# Nanobody substitutions at the interface with a COG1399 protein

The target is the putative ACR, COG1399, from Eubacteriaceae.

Target sequence: MKIRLTELFGGKPFSLDFEVGPADIVDANQELNGKISEEGLHITGAVTMLSRQKVQVELNVSGNLVFPCARCLKPTIYHCREAYQDTFTLDPEIGEFDLIPCVEECLFINEPYRVLCKPDCKGLCPRCGTDLNQGSCNCGNESEEDDGIDPRMAKLKALLDDQKSK

Starting nanobody, numbered sequentially along the chain: QGQLVESGGGLVQPGGSLRLSCADAGDISGSYLMAWYRQAPGKERELVARILSPRNIKYADFVKGRFTISRDNAKSTLYLQMNSLKPEDTAMYYCARPPGPFRGLTRETYWGQGTRVTVSA

Predicted structure:
């Protein structure tokens, strides 16, 4: 989403109302733990020129992402509704700027550390992988320390394990 | 305006370890891209590692698995664990909030004062 500086010279806030899909926001690596739904995200807000060299960017990001449940790994809808605000210095020689990096920063800042499919999710058996919400297993001694780890800590742990295997 | 304060530098022998800390007195590091840079005498300042989120971490090629960047948002502290140190790692190490990958927009880079790391026999 590109804004030309000439659109700001009227002194009035430039109103934002646009949509972004998965292909518009992140590279192929999908740096978030969740995925943006195929319906995309809706962006509203404003860009205001504060001075000859400064702009304020205000965004409201809404829509759905899909995260793995932190306990049972089931795909779980997360309803994103986040506000973002920052102030930037303009580069007048370029004559335009792109809002997509601001949308991405809003998503990274507000990435939930833990998403559960339901508040009382029983999770997976750490020994056999049985979904304890729908059945049971004969592992018996699941009273041992379970993982209880939020998705962000589990991601960090996986990265450390990858380093060891190299 | 906030200030980044590095600590944990010092003199260490080759193969040794150090843990650098960067305290964010101005709460700059909580939600934004943070990085470690280094500058050896007579050389340009170079990126060592950056972290945007727990899933978005990048290291310079020369790190080769020896360093680990991490962040504790509750303590507003950025860390760099440095293992298997080599004499070429001798430099002033800086914590920073870089301007990010914006096009046509910039924002101010905040730099810490630096902490010196010396690796010598």
């Amino acid at each position: 989403m590109k804004i030309r500086l000439t659109e700001l010279f009227g002194g009035k806030p430039f109103s934002l109302d646009f949509e972004v899909g998965p292909a518009d926001i992140v590279d192929a690596n999908q740096e978030l733990n969740g995925k943006i739904s195929e319906e995309g995200l809706h962006i509203t807000g404003a860009v205001t020129m504060l001075s000859r060299q400064k702009v304020q960017v205000e965004l409201n990001v809404s829509g759905n992402l899909v995260f793995p449940c932190a306990r049972c790994l089931k795909p779980t809808i997360y309803h994103c509704r986040e506000a973002y605000q920052d102030t930037f210095t303009l580069d007048p020689e370029i004559g335009e700027f792109d809002l997509i990096p601001c949308v991405e920063e809003c998503l990274f800042i507000n990435e939930p550390y833990r998403v559960l499919c339901k508040p009382d999710c029983k999770g997976l058996c750490p020994r056999c992988g049985t979904d304890l919400n729908q059945g049971s297993c004969n592992c018996g001694n699941e009273s041992e320390e379970d993982d209880g780890i939020d998705p962000r800590m589990a991601k960090l742990k996986a990265l450390l394990d990858d380093q060891k295997s190299k | 305006q906030g200030q980044l304060v590095e600590s944990g530098g010092g003199l260490v022998q080759p193969g040794g370890s150090l843990r650098l800390s960067c305290a964010d007195a101005g709460d700059i590091s909580g939600s934004y891209l943070m990085a470690w840079y280094r500058q050896a005498p007579g050389k340009e300042r170079e990126l060592v590692a950056r972290i945007l989120s727990p899933r978005n971490i990048k290291y310079a090629d020369f790190v080769k698995g020896r360093f680990t960047i991490s962040r504790d948002n509750a303590k507003s502290t950025l860390y760099l664990q440095m293992n298997s140190l080599k004499p070429e790692d001798t430099a002033m190490y800086y914590c920073a909030r870089p301007p990010g990958p914006f096009r046509g927009l910039t924002r101010e880079t905040y730099w810490g004062q630096g902490t010196r790391v010396t690796v010598s026999a």

Every structure and outcome here reflects a computed prediction of the interface, not a laboratory measurement.

## CDR3 along the target's strands

The first design changes glycine 104 to lysine and leucine 105 to isoleucine in the binder's CDR3, and predicted affinity falls. In the parent, meaning the best design so far, Gly104 makes a backbone hydrogen bond with target Asp91, and Leu105 rests against target Phe88 and Phe97. The variant cannot be placed reliably, and the two effects cannot be separated.

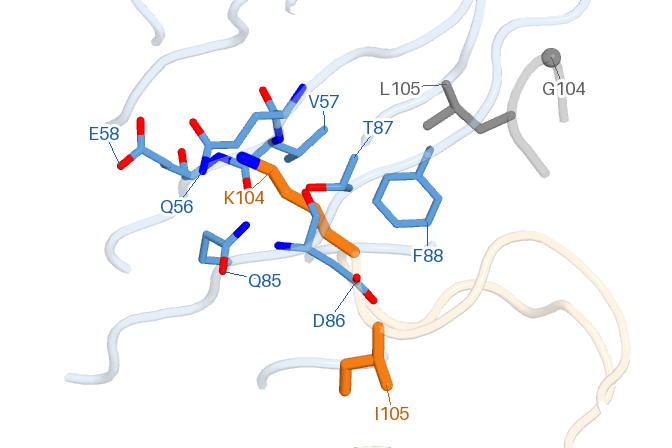
Glycine 104 to lysine and leucine 105 to isoleucine are overlaid on the parent's pose, with old side chains gray, new ones orange and target residues, including Asp86, Thr87 and Phe88, blue. Throughout, dashed lines are the polar contacts of just the one model drawn; the discussion ignores those that don't recur across predictions.

Changing leucine 105 to proline alone also lowers predicted affinity. No dependable binding mode emerges. Proline probably cannot reach the two target phenylalanines as leucine does, and it may distort a backbone that bonds to the target on either side.

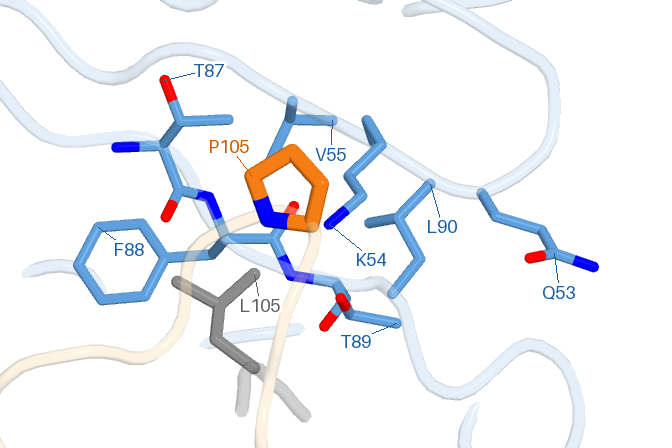
Leucine 105 to proline is overlaid on the parent's pose near target Phe88, Thr89 and Leu90.

## CDR1 and neighboring loops

With serine 31 to methionine in CDR1, predicted affinity is about unchanged. Ser31 touches target Ile109, whereas methionine finds no lasting partner. Binder Tyr32 gains contact with target Phe108 while binder Arg55 lets go of target Asn33, changes that may offset each other. The parent is kept.

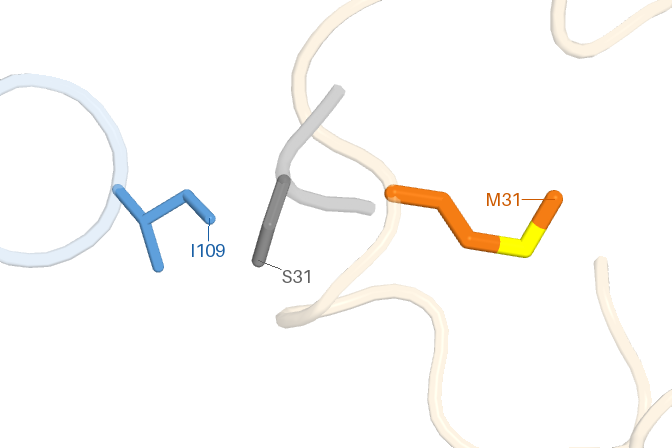
Serine 31 to methionine is shown with target Ile109.

Predicted affinity also holds level for tyrosine 32 to aspartate, which is not retained. In this parent Tyr32 only grazes target Asp86 and Ile109, and aspartate makes no persistent contact, so there is apparently little to lose.

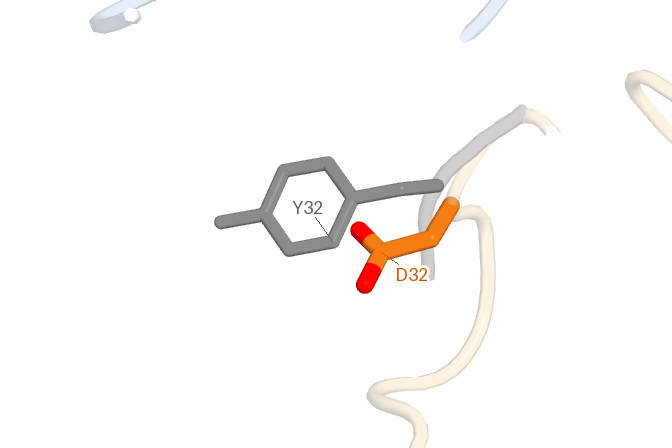
Tyrosine 32 to aspartate is shown with the parent overlaid on the new pose and no target residue close enough to draw.

In CDR3, pairing glycine 104 to alanine with leucine 105 to tyrosine makes predicted affinity fall. The binder's placement becomes uncertain. A methyl group could hinder the backbone's approach to target Asp91, or tyrosine could be too large for the site at target Phe88 and Phe97.

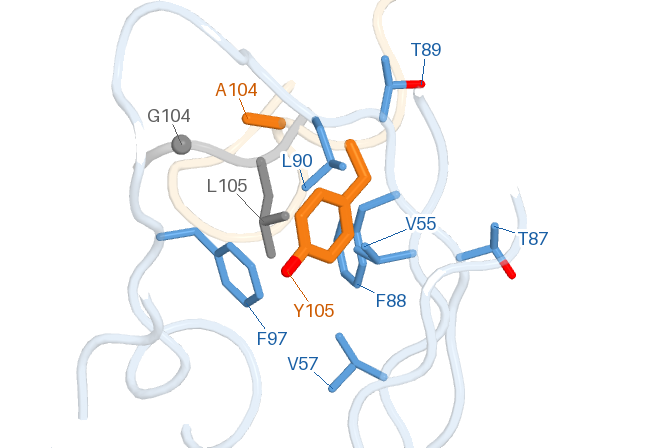
Leucine 105 to tyrosine and glycine 104 to alanine are overlaid on the parent's pose near target Phe88 and Phe97.

Arginine 97 to phenylalanine, at the base of CDR3, leaves predicted affinity much the same. Arg97 only brushes target Asp86, and although the binder shifts, the new ring finds no stable contact. The starting design remains the parent.

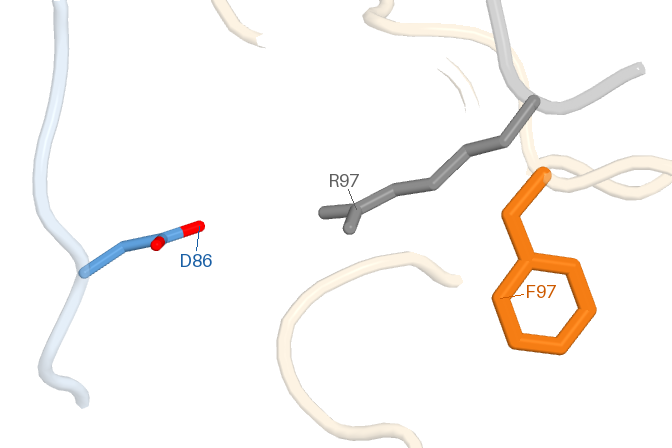
Arginine 97 to phenylalanine is shown with target Asp86.

The next design combines arginine 55 to tyrosine in CDR2 with phenylalanine 102 to arginine in CDR3, and predicted affinity falls. In the parent, Arg55 hydrogen-bonds to target Asn33, while Phe102 lies against target Phe88, Pro101 and Cys102. Placing a charge on that nonpolar patch is plausibly costly, but the variant has no reliable pose and either substitution could be responsible.

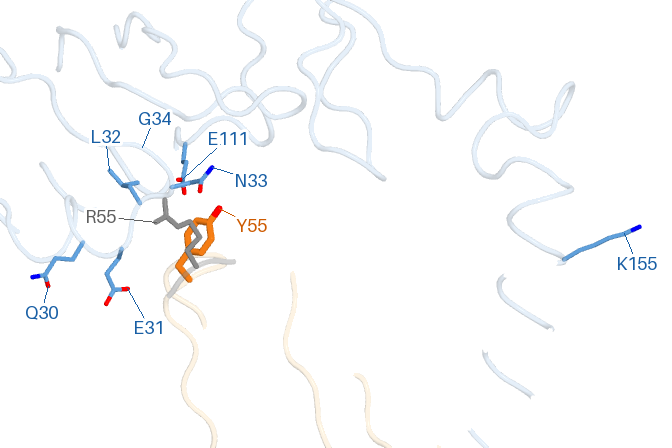
Arginine 55 to tyrosine is shown near target Glu31, Leu32 and Asn33.

When leucine 52 to tryptophan in CDR2 accompanies glycine 104 to histidine, predicted affinity drops. The parent's Leu52 contacts target Phe108, and its Gly104 bonds to target Asp91. Added bulk at either site might explain why the variant cannot be positioned with confidence.

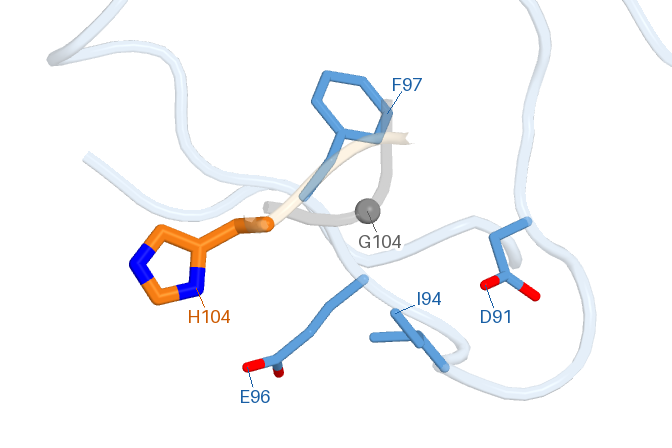
Glycine 104 to histidine is overlaid on the parent's pose near target Asp91, Ile94, Glu96 and Phe97.

Serine 29 to leucine in CDR1 raises predicted affinity, and this design becomes the parent. Neither residue holds a steady contact with the target, so the effect appears indirect. The binder repositions: its Tyr32 meets target Phe108, its Ser53 hydrogen-bonds to target Glu31, and its Thr106 settles against target Thr89. Binder Leu52 and Arg55 lose their packing against target Phe108 and Asn33, respectively.

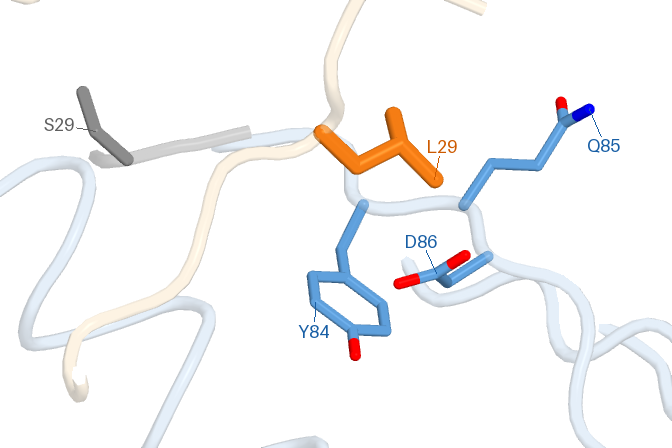
Serine 29 to leucine is shown near target Tyr84, Gln85 and Asp86, with the parent overlaid on the new pose.

## Charged and aromatic surfaces of the target

With proline 54 to glutamate in CDR2 and arginine 107 to aspartate in CDR3, predicted affinity falls sharply. In the parent, Pro54 has no regular partner, but Arg107 forms salt bridges with target Asp86 and Glu105 and leans on target Phe88. The variant has no trustworthy pose. Repulsion between aspartate and the two target acids is a likely cause, though the new glutamate may contribute.

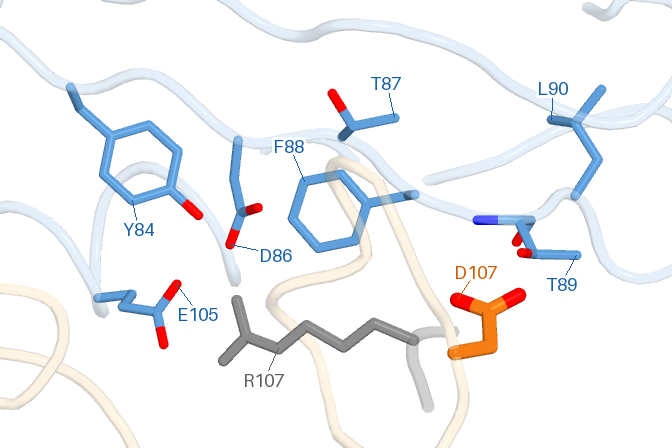
Arginine 107 to aspartate is overlaid on the parent's pose near target Asp86, Phe88 and Glu105.

Leucine 33 to proline in CDR1 and arginine 103 to threonine in CDR3 together raise predicted affinity. Unlike the leucine, Pro33 contacts target Glu105 and Ile109. Thr103 keeps the backbone hydrogen bond to target Asp98, adds packing there, and removes a positive charge near target Lys2. As the pose adjusts, binder Phe102 reaches target Glu105, and the three contacts gained with Leu29 disappear. Better packing and reduced repulsion could each help, and both substitutions are carried forward.

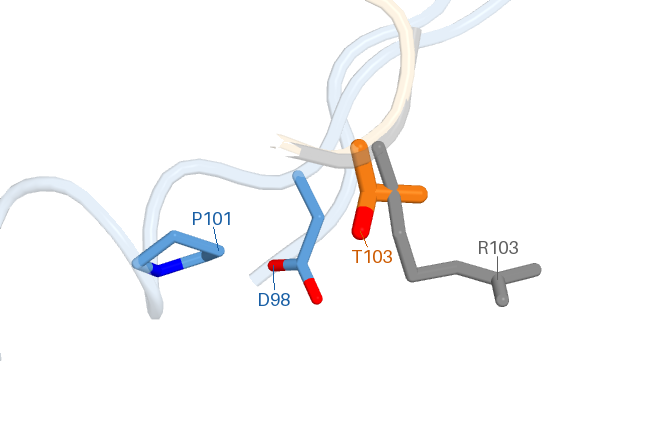
Arginine 103 to threonine is shown with target Asp98 and Pro101.

On this parent, arginine 107 to methionine alone causes a large fall in predicted affinity. Methionine is long and flexible but cannot form salt bridges with target Asp86 and Glu105, and no convincing complex emerges. Together with the aspartate design, this suggests that the site needs positive charge.

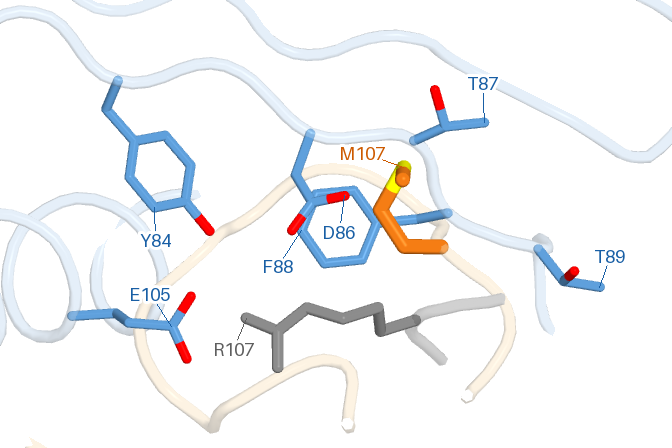
Arginine 107 to methionine is overlaid on the parent's pose near target Asp86, Phe88 and Glu105.

Changing proline 54 to valine lowers predicted affinity. Pro54 has no steady contact, and valine only skims target Tyr113. Meanwhile, binder Phe102 and Thr103 lose packing against target Glu105 and Asp98, respectively. Proline may hold CDR2 in a shape that helps seat the other loops.

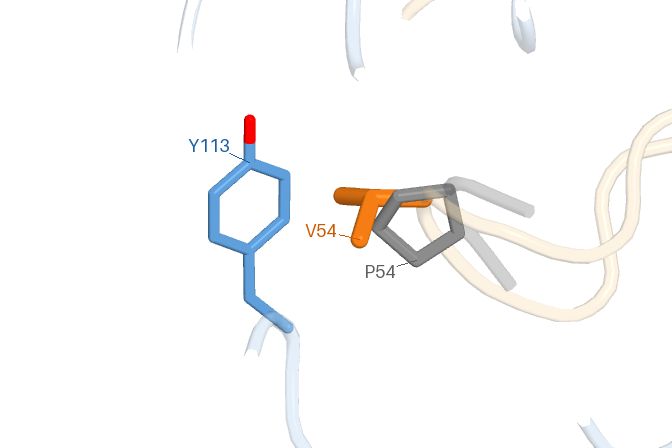
Proline 54 to valine is shown with target Tyr113.

For leucine 105 to tryptophan, predicted affinity falls steeply. Leucine's fit against target Phe88 and Phe97 gives way to an uncertain pose. Considered alongside the proline, isoleucine and tyrosine designs, this suggests that the site selects for shape as well as hydrophobicity.

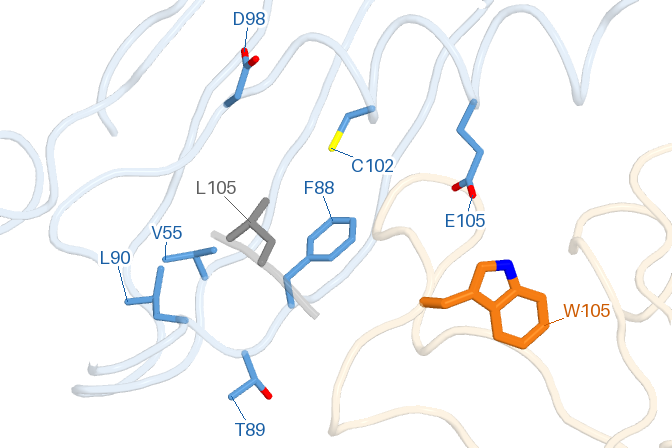
Leucine 105 to tryptophan is overlaid on the parent's pose near target Val55, Phe88 and Leu90.

## Contacts around the target's helices

Combining arginine 55 to lysine in CDR2 with proline 98 to leucine in CDR3 makes predicted affinity rise, and both enter the parent. Whereas Arg55 engages only target Asn33, Lys55 lies along target Glu31, Leu32 and Asn33 and hydrogen-bonds to the backbones of the first two. Position 98 has no steady contact before or after, but losing proline could reshape CDR3, so neither substitution can take sole credit.

The binder also moves. Its Tyr32 gains a backbone hydrogen bond to target Glu105 and packing against target Phe108, and its Ser53 bonds to target Glu31 again. Binder Pro33 loses its contacts, and a salt bridge present in the previous parent between binder Arg97 and target Asp86 breaks.

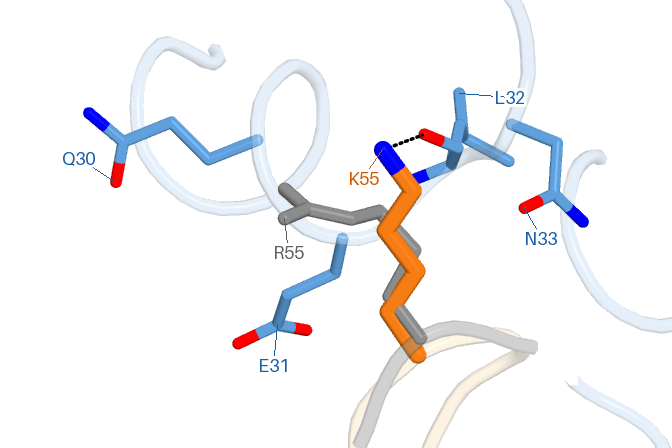
Arginine 55 to lysine is shown near target Glu31, Leu32 and Asn33, with the previous parent overlaid on the new pose.

With asparagine 56 to valine in CDR2, predicted affinity falls. Valine presses against target Glu31, which asparagine scarcely reaches, and the salt bridge from binder Arg97 returns. However, binder Lys55 loses its hydrogen bond to the backbone of target Leu32, which may outweigh those gains.

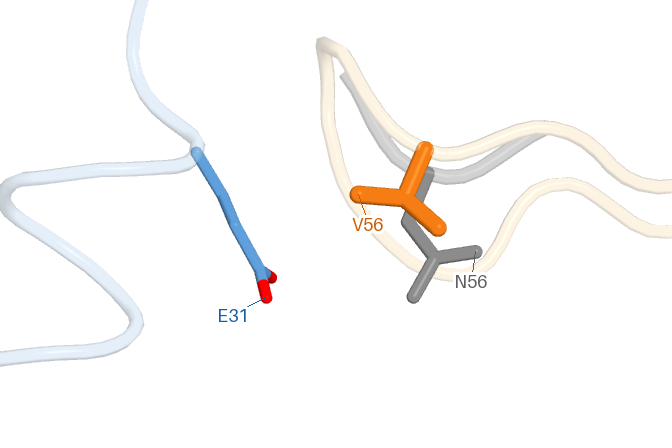
Asparagine 56 to valine is shown with target Glu31.

Tyrosine 32 to arginine together with phenylalanine 102 to leucine lowers predicted affinity greatly. Tyr32 bonds to target Glu105 and covers target Phe108 and Ile109, whereas arginine makes only glancing contact with target Asp86 and Glu105. Leu102 still touches target Phe88 but misses target Pro101 and Cys102. CDR2 also loses packing against target Phe108 and Glu31. The loss of aromatic surface along the helix probably matters, although each ring's share is unknown.

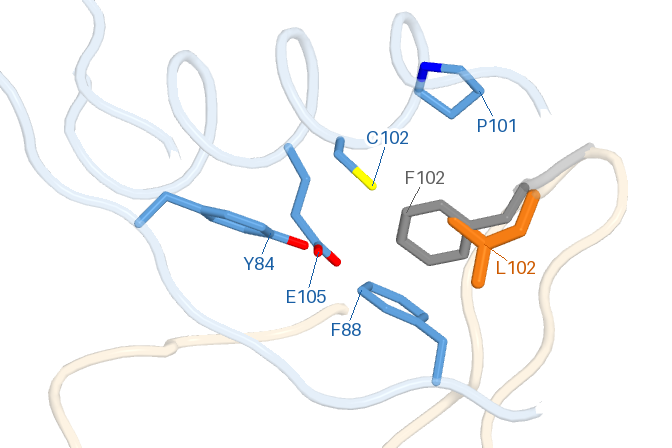
Phenylalanine 102 to leucine is shown near target Phe88, Pro101 and Cys102.

## The interface as a whole

The best design carries serine 29 to leucine, leucine 33 to proline, arginine 55 to lysine, proline 98 to leucine and arginine 103 to threonine. Its predicted affinity is far above that of the starting nanobody, and its interface is modelled with moderate confidence.

Final sequence: QGQLVESGGGLVQPGGSLRLSCADAGDILGSYPMAWYRQAPGKERELVARILSPKNIKYADFVKGRFTISRDNAKSTLYLQMNSLKPEDTAMYYCARLPGPFTGLTRETYWGQGTRVTVSA

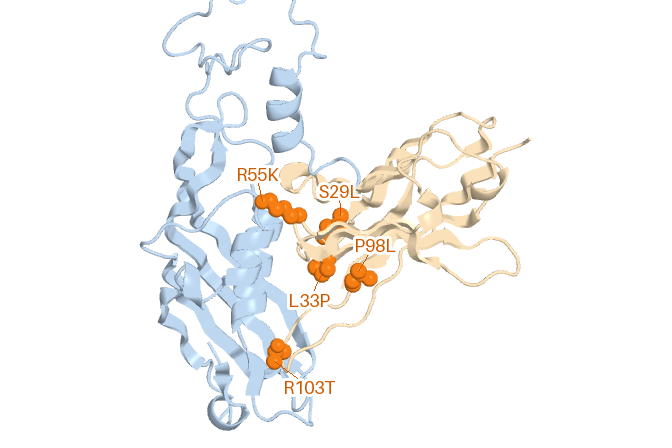
The final complex is shown with the target pale blue, the binder pale orange and side chains that differ from the start as orange spheres.

The predictions favor a CDR3 whose backbone at Thr103, Gly104 and Thr106 hydrogen-bonds to target Asp98, Asp91 and Thr89, respectively. Around target Phe88, they favor an aromatic ring at binder position 102, leucine at 105, and arginine at 107 to bridge target Asp86 and Glu105.

Outside CDR3, the preferred binder sets the ring of Tyr32 against target Phe108 and Ile109, with its Pro54 also meeting Phe108. Its polar Ser53 and Lys55 engage the target from Glu31 to Asn33. Binder Ser31 hydrogen-bonds to target Asp86, and framework Asn73, which no design varies, bonds to the target backbone around Ile109. Binder Leu29 appears to help indirectly.

The predictions disfavor removing the positive charge at binder position 107, reshaping Leu105, or placing valine at 54 or 56. Adding a side chain at Gly104, or removing the rings at 32 and 102 from the final interface, also looks unfavorable, though that evidence comes only from paired substitutions.